Nanobody variants against a bacterial NifU domain protein

The target is a bacterial NIF system FeS cluster assembly NifU C-terminal domain-containing protein.

Target sequence: MEKKGIEQELSNKVEEIFSKVKPSLGGADVRLREIRQGVVMLKYYPPLSNPSACHVDRTLMSKEIIKEVLEEQLKKLIPDFKEVILLED

Starting nanobody, numbered sequentially along the chain: ELQLVESGGGLVQAGGSLTVSCAASGDISGILLMGWSRQAPGKERELVAEISSRGTITYADTVKGRFTISRDNAKNTLYLQMNSLKPEDTAMYYCAALRIVDLPGHTHWGQGTQVTVSG

The predicted pose of the binder on its target:
Amino acid sequence: MEKKGIEQELSNKVEEIFSKVKPSLGGADVRLREIRQGVVMLKYYPPLSNPSACHVDRTLMSKEIIKEVLEEQLKKLIPDFKEVILLED
Amino acid sequence: ELQLVESGGGLVQAGGSLTVSCAASGDISGILLMGWSRQAPGKERELVAEISSRGTITYADTVKGRFTISRDNAKNTLYLQMNSLKPEDTAMYYCAALRIVDLPGHTHWGQGTQVTVSG
């Protein structure tokens, strides 16, 4: 019970970071799957069809750059941070 | 505050080459990503090339093999070398930077430099 509350607080902070990064993702999205021993596992959703029709903005188009940006933001939050893994399945 | 100033635009013949530059000054700490976008009249702005703080580079498919992005960290200057230019490359070219403290989504933009390809 109490341990789930602590995990929920961390999850909420991680999701807050995602909402701040999302406008830069070029229509892609990420959702938290698991945090384990400093590894943050995220489900990666590629951009939906025709994402440029409504927006003119610089976007993070590369998964590699998206991973780097998320790692820079999350390393300050996650204890013993190691890496972000973007899962495509 | 972060300031981005583009230069080097101009008129060039099709098949020619041109390099545009972007000098960054002011609050340059924490830049995660720099890049070039372009906008032709009546069209949406599109990403041309970007380079991360770790050196990872991405190009739009329309410019791969013709354009090269690079960075001189000593001068805090971003470059875009454009070769084999085509009339469809005609656009205002904007430098952009994303700083960690400016998330979510607020990208710093320069004023742009015009590239016109004739012939």

All structures and changes in binding described here are computer predictions, not laboratory measurements.

1. The first mutant combines A97Y and L98V in CDR3 and ranks about level with the starting design, which remains the incumbent. Neither alanine nor tyrosine at position 97 keeps a stable contact with the target. Leu98 only grazes the target's Ser24, and the shorter valine loses that touch, so there seems to be little at stake.

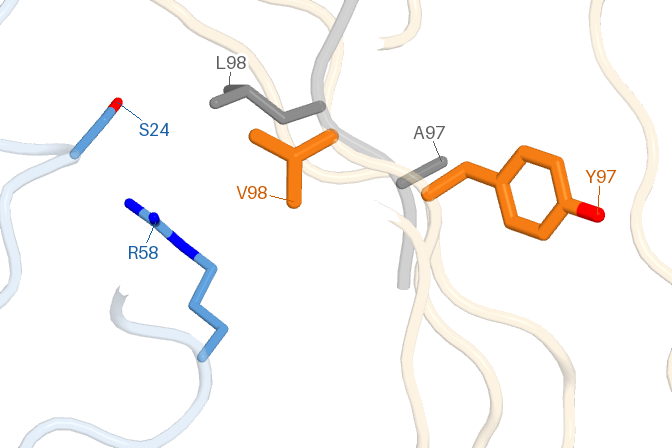
A97Y and L98V near target Ser24 and Arg58, with old side chains in gray, new ones in orange and target residues in blue. In every panel, a dashed line is a polar contact in that particular model; the text follows the consensus of the predictions, so the two can differ.

2. Pairing S52T in CDR2 with P104R in CDR3 is predicted to weaken binding. In the incumbent, Ser52 hydrogen-bonds to the target's Glu68, and Pro104 rests against the target's Lys20. The mutant cannot be placed reliably on the target. An extra methyl could crowd the hydrogen bond, or arginine could repel the lysine, but the pair does not separate these possibilities.

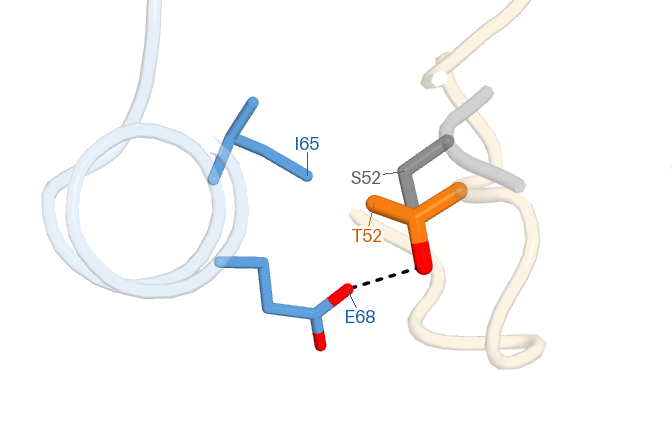
S52T with target Ile65 and Glu68.

3. P104L alone leaves predicted binding essentially unchanged and is not kept. The leucine gives up proline's contact with target Lys20, while the neighboring binder residue Leu103 settles against target Ile17 and Lys20, perhaps compensating. In the framework, Leu47 trades target Met61 for Leu60.

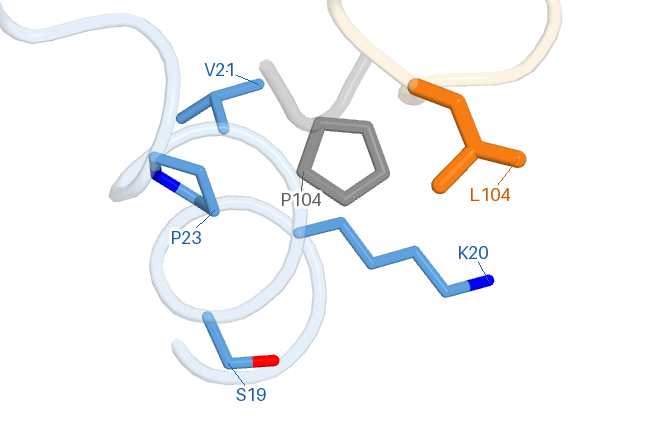
P104L with target Ser19, Lys20, Val21 and Pro23.

4. The CDR2 mutant carrying R54K and T56L underperforms in silico. The incumbent's Arg54 lies against Glu68 and forms salt bridges with Glu71 and Glu72, all on an acidic target helix. Its Thr56 touches Ile65 and hydrogen-bonds to Glu68 on the same helix. No dependable pose emerges for the mutant, but lysine's shorter reach and leucine's lack of a hydroxyl are both plausible costs.

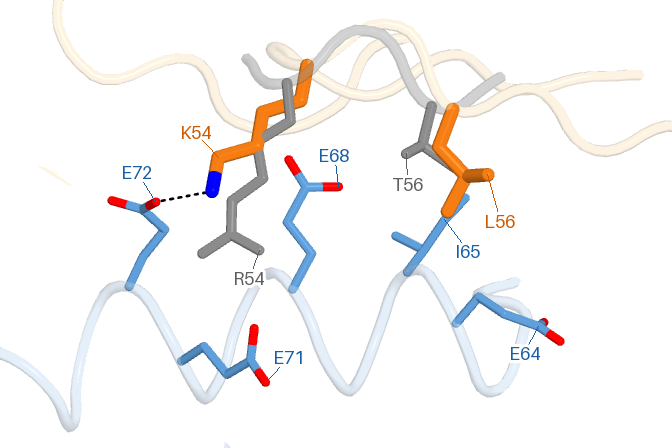
R54K and T56L with target Glu64, Ile65, Glu68, Glu71 and Glu72.

5. T107W, in CDR3, is predicted to boost binding. Threonine only brushes the target's Asp57, whereas tryptophan hydrogen-bonds to the backbone of target Ser24 and lies against target Leu60. The indole probably suits this site because it offers both an NH donor and a broad nonpolar face. Elsewhere, binder Leu103 gains contact with target Lys20, and binder Leu33 loses target Leu60. This mutant becomes the incumbent.

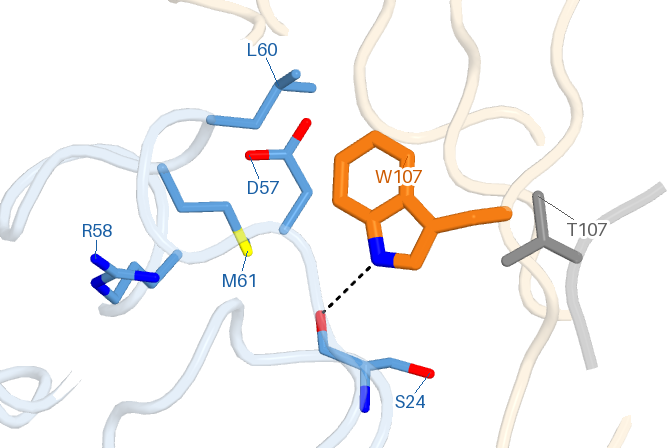
T107W with target Ser24, Asp57, Arg58, Leu60 and Met61.

6. With G105I in CDR3, the design ranks lower than the new incumbent. Glycine hardly reaches the target's Ser24, while isoleucine presses against target Val21 and Ser24 and hydrogen-bonds to the latter through its backbone. These added contacts do not explain the loss.

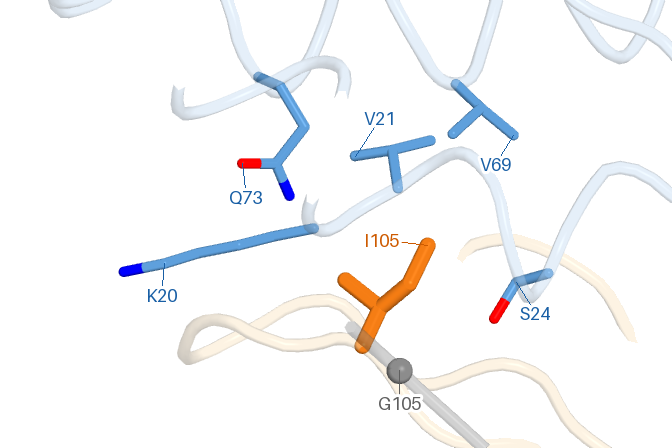
G105I with target Lys20, Val21 and Ser24.

7. Together, L33H in CDR1 and R54Y are predicted to diminish binding sharply. The incumbent's Leu33 sits against the target's nonpolar Met61 and Ile65, where a more polar histidine may fit poorly. Tyrosine, meanwhile, has no positive charge to sustain the salt bridges of Arg54. The mutant's placement is uncertain, and either mutation could be responsible.

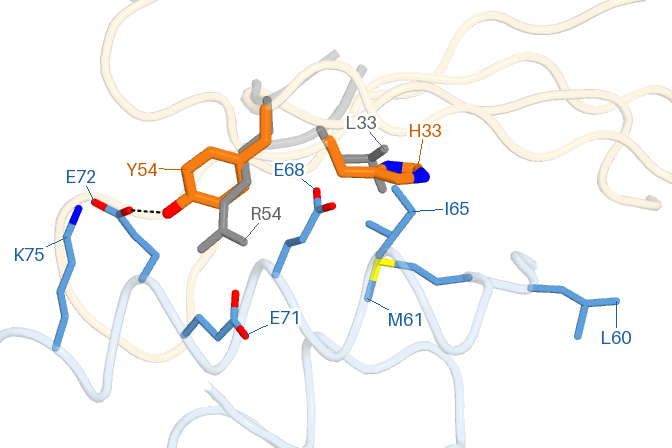
L33H and R54Y with target Met61, Ile65, Glu68, Glu71 and Glu72.

8. W107Y underperforms the incumbent in silico. Tyrosine still touches target Ser24, but it loses tryptophan's hydrogen bond to that residue's backbone and the contact with target Leu60. A new bond from the backbone of binder Gly105 to Ser24 apparently falls short of compensating. The smaller ring seems unable to span the gap between the target's helix and loop.

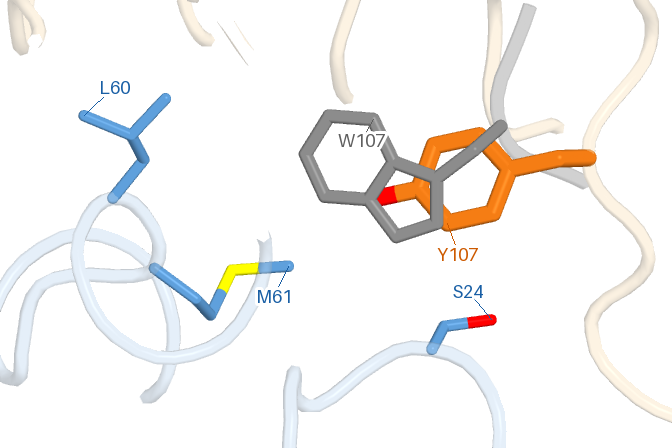
W107Y with target Ser24, Leu60 and Met61.

9. The mutant with R54M and T56V ranks far lower and yields no trustworthy pose. Methionine is long like arginine but uncharged, and valine is shaped like threonine but has no hydroxyl. The pair therefore cannot keep the salt bridges to target Glu71 and Glu72 or the hydrogen bond to Glu68, which suggests that shape alone does not satisfy this acidic helix.

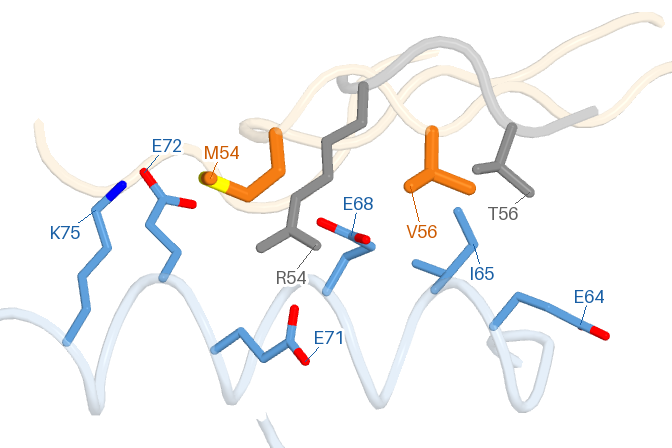
R54M and T56V with target Glu64, Ile65, Glu68, Glu71 and Glu72.

10. Combining L33V with G105L is predicted to strengthen binding. The smaller Val33 keeps contact with target Ile65 and lets go of Met61. Where glycine offered almost nothing, Leu105 leans on target Val21 and shares a backbone-to-backbone hydrogen bond with target Lys20. The backbone of binder Ile100 also gains a bond to target Gln73. The new contacts cluster in CDR3, though neither mutation is tested alone, and both pass into the incumbent.

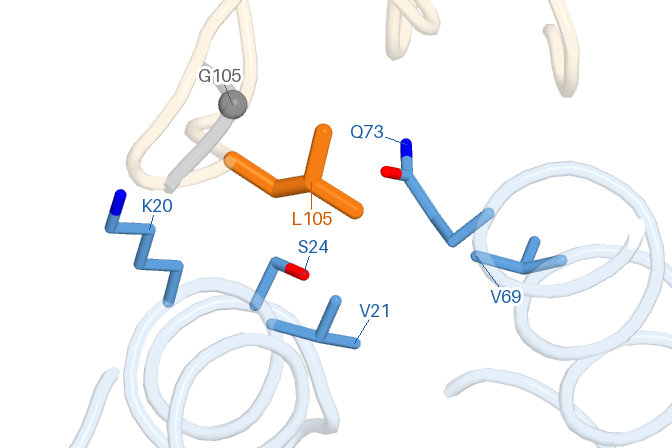
G105L with target Lys20, Val21, Ser24, Val69 and Gln73.

11. R54G is predicted to weaken binding. Glycine retains only a faint touch on target Glu68, and the salt bridges to Glu71 and Glu72 vanish. This single mutation isolates the value of the binder's Arg54, which probably comes from its charge and reach.

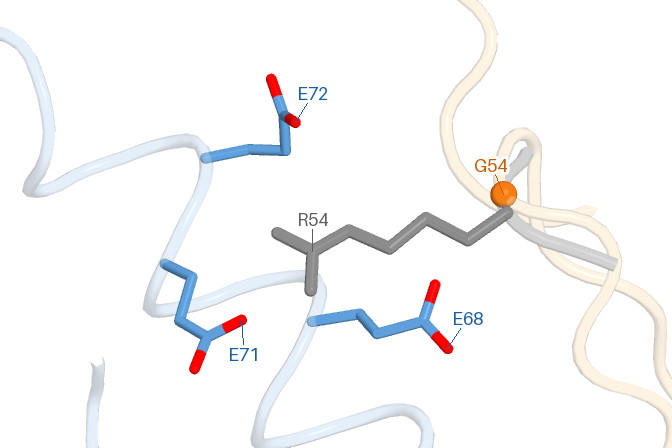
R54G with target Glu68, Glu71 and Glu72.

12. The mutant carrying P104L and L105I far outperforms the incumbent in silico and replaces it. Leu104 rests on target Lys20 as proline did, and Ile105 keeps the contact with target Val21 but loses the backbone bond to Lys20. Farther away, binder Val33 reaches target Leu60, and framework Arg45 and Leu47 meet target Val56. Leu47 leaves target Leu60, and binder Glu50 loses its contacts with target Ser62 and Ile65. Earlier, P104L alone was neutral and isoleucine at 105 ranked below glycine, so the benefit appears to depend on context. Perhaps removing the rigid proline lets the loop accommodate a β-branched neighbor.

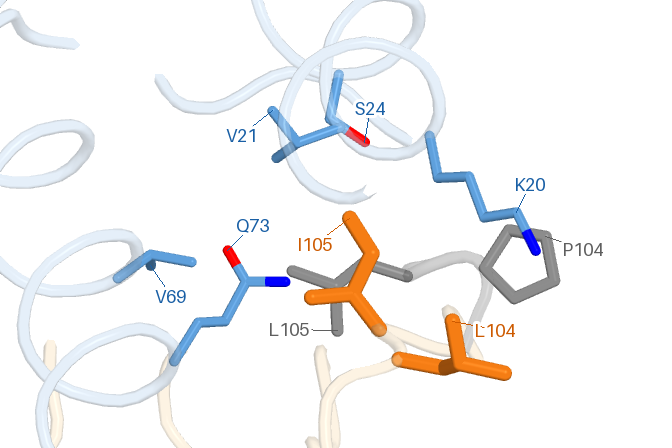
P104L and L105I with target Lys20, Val21, Ser24, Val69 and Gln73.

13. Introducing I100D and H106T into CDR3 is predicted to diminish binding. Ile100 lies against target Gln73, whereas aspartate forms a salt bridge with target Lys76. Thr106 just skims target Ser24, where histidine had no lasting contact. The nanobody shifts, gaining contacts with target Ile65, Val69 and Gln73 while its Val33 and Leu47 lose their hold on the target's Val56, Leu60 and Met61. That lost nonpolar packing may outweigh the new charge pair.

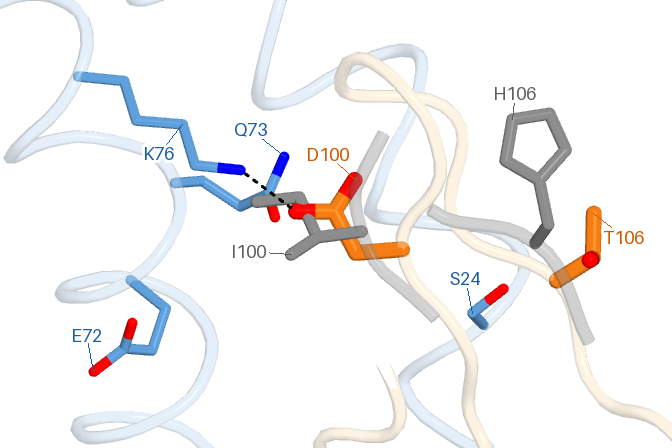
I100D and H106T with target Ser24, Glu72, Gln73 and Lys76.

14. T58V, in CDR2, ranks far lower than the incumbent. The binder's Thr58 touches target Met61 and Ser62 and hydrogen-bonds to the serine, while valine keeps only the packing against Ser62. The pose moves, and despite some new contacts, binder Val33 loses target Leu60 and the framework loses target Val56. Since valine essentially swaps a hydroxyl for a methyl, that hydroxyl likely helps position the nanobody on the target loop.

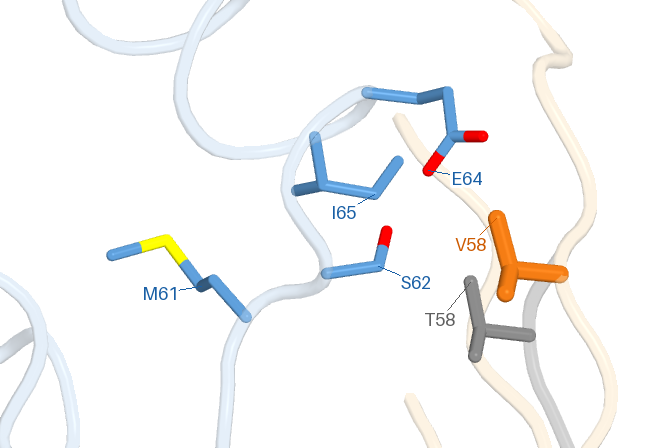
T58V with target Met61, Ser62, Glu64 and Ile65.

15. V33I together with W107Y is predicted to weaken binding greatly. The incumbent's Val33 fits against target Leu60 and Ile65. Its Trp107 now lies along the target loop from Arg58 to Leu60, hydrogen-bonding to target Ser24 and the Arg58 backbone. The mutant has no reliable pose. The earlier loss with W107Y makes tyrosine a suspect, although extra bulk at position 33 may contribute.

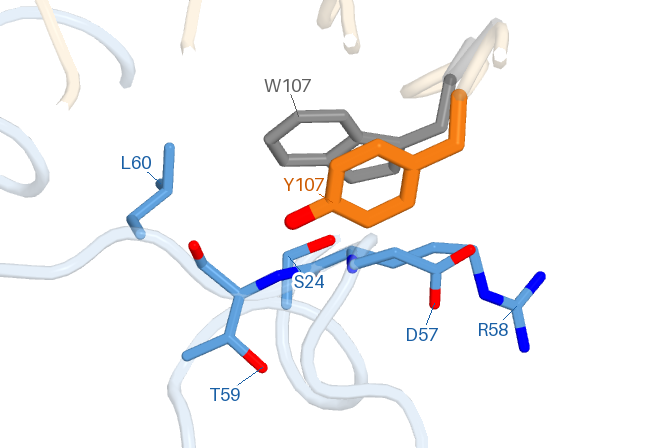
W107Y laid onto the earlier design's pose, with target Ser24 and Asp57 through Leu60.

16. With R54Y and W107R, the design underperforms by a wide margin in silico and cannot be positioned with confidence. Tyrosine removes the charge facing target Glu71 and Glu72, while arginine puts a flexible, charged chain where the indole covered target Leu60. Disturbing both sites plausibly explains the large loss, though their shares are unknown.

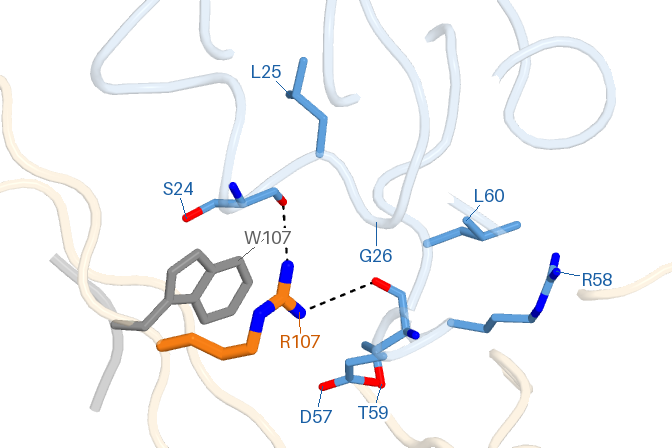
W107R with target Ser24 through Gly26 and Asp57 through Leu60.

17. T58N ranks lower, so the incumbent stands. Asparagine touches target Ser62 but reproduces neither threonine's hydrogen bond to it nor the contact with target Met61. Binder Glu50 and Ser52 gain contacts, while Leu47 loses target Val56 and Trp107 no longer packs against target Arg58. Polarity alone seems insufficient here without threonine's geometry.

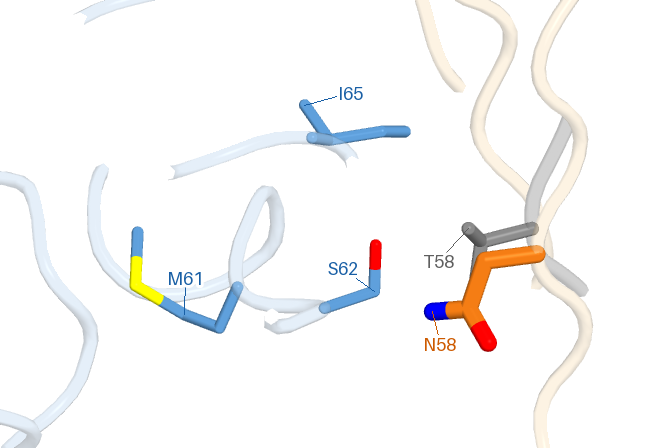
T58N with target Met61, Ser62 and Ile65.

The best design overall is mutant 12, which differs from the start by L33V, P104L, G105I and T107W. It ranks far higher than the starting nanobody, and its interface is predicted with confidence.

Final sequence: ELQLVESGGGLVQAGGSLTVSCAASGDISGILVMGWSRQAPGKERELVAEISSRGTITYADTVKGRFTISRDNAKNTLYLQMNSLKPEDTAMYYCAALRIVDLLIHWHWGQGTQVTVSG

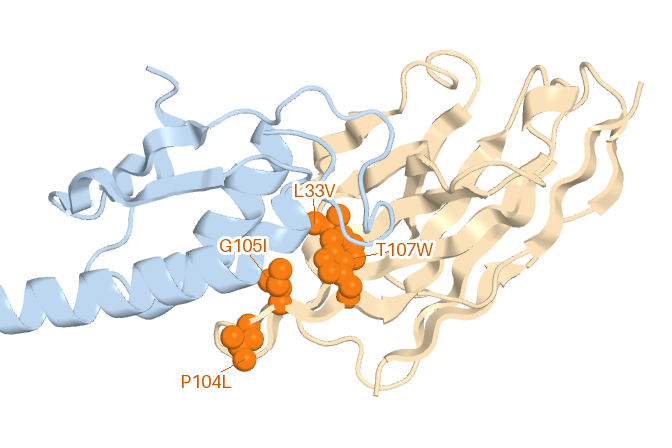
The final complex, with the target in pale blue, the binder in pale orange and side chains that differ from the start as orange spheres.

Against this target, the predictions favor precise polar chemistry in CDR2. Arg54 supplies a long, positive side chain for target Glu71 and Glu72, and Thr58 a well-placed hydroxyl for target Ser62. The binder's Ser52 and Thr56 offer hydroxyls to target Glu68, although both are tested only in double mutants.

Elsewhere, the predictions favor mostly nonpolar side chains. Tryptophan at binder position 107 links target Ser24 to the loop around Leu60, and a compact valine at 33 covers target Leu60 and Ile65. Leu104 and Ile105 are favored as a pair against target Lys20 and Val21, while Ile100 meets target Gln73 and framework Arg45 and Leu47 support the target loop at Val56.

The changes to avoid, on these predictions, are removing Arg54, replacing Thr58 even with a similar residue, and shrinking Trp107. Position 105 is best judged together with its neighbors, since the same isoleucine appears in both a lower-ranked mutant and the highest-ranked design.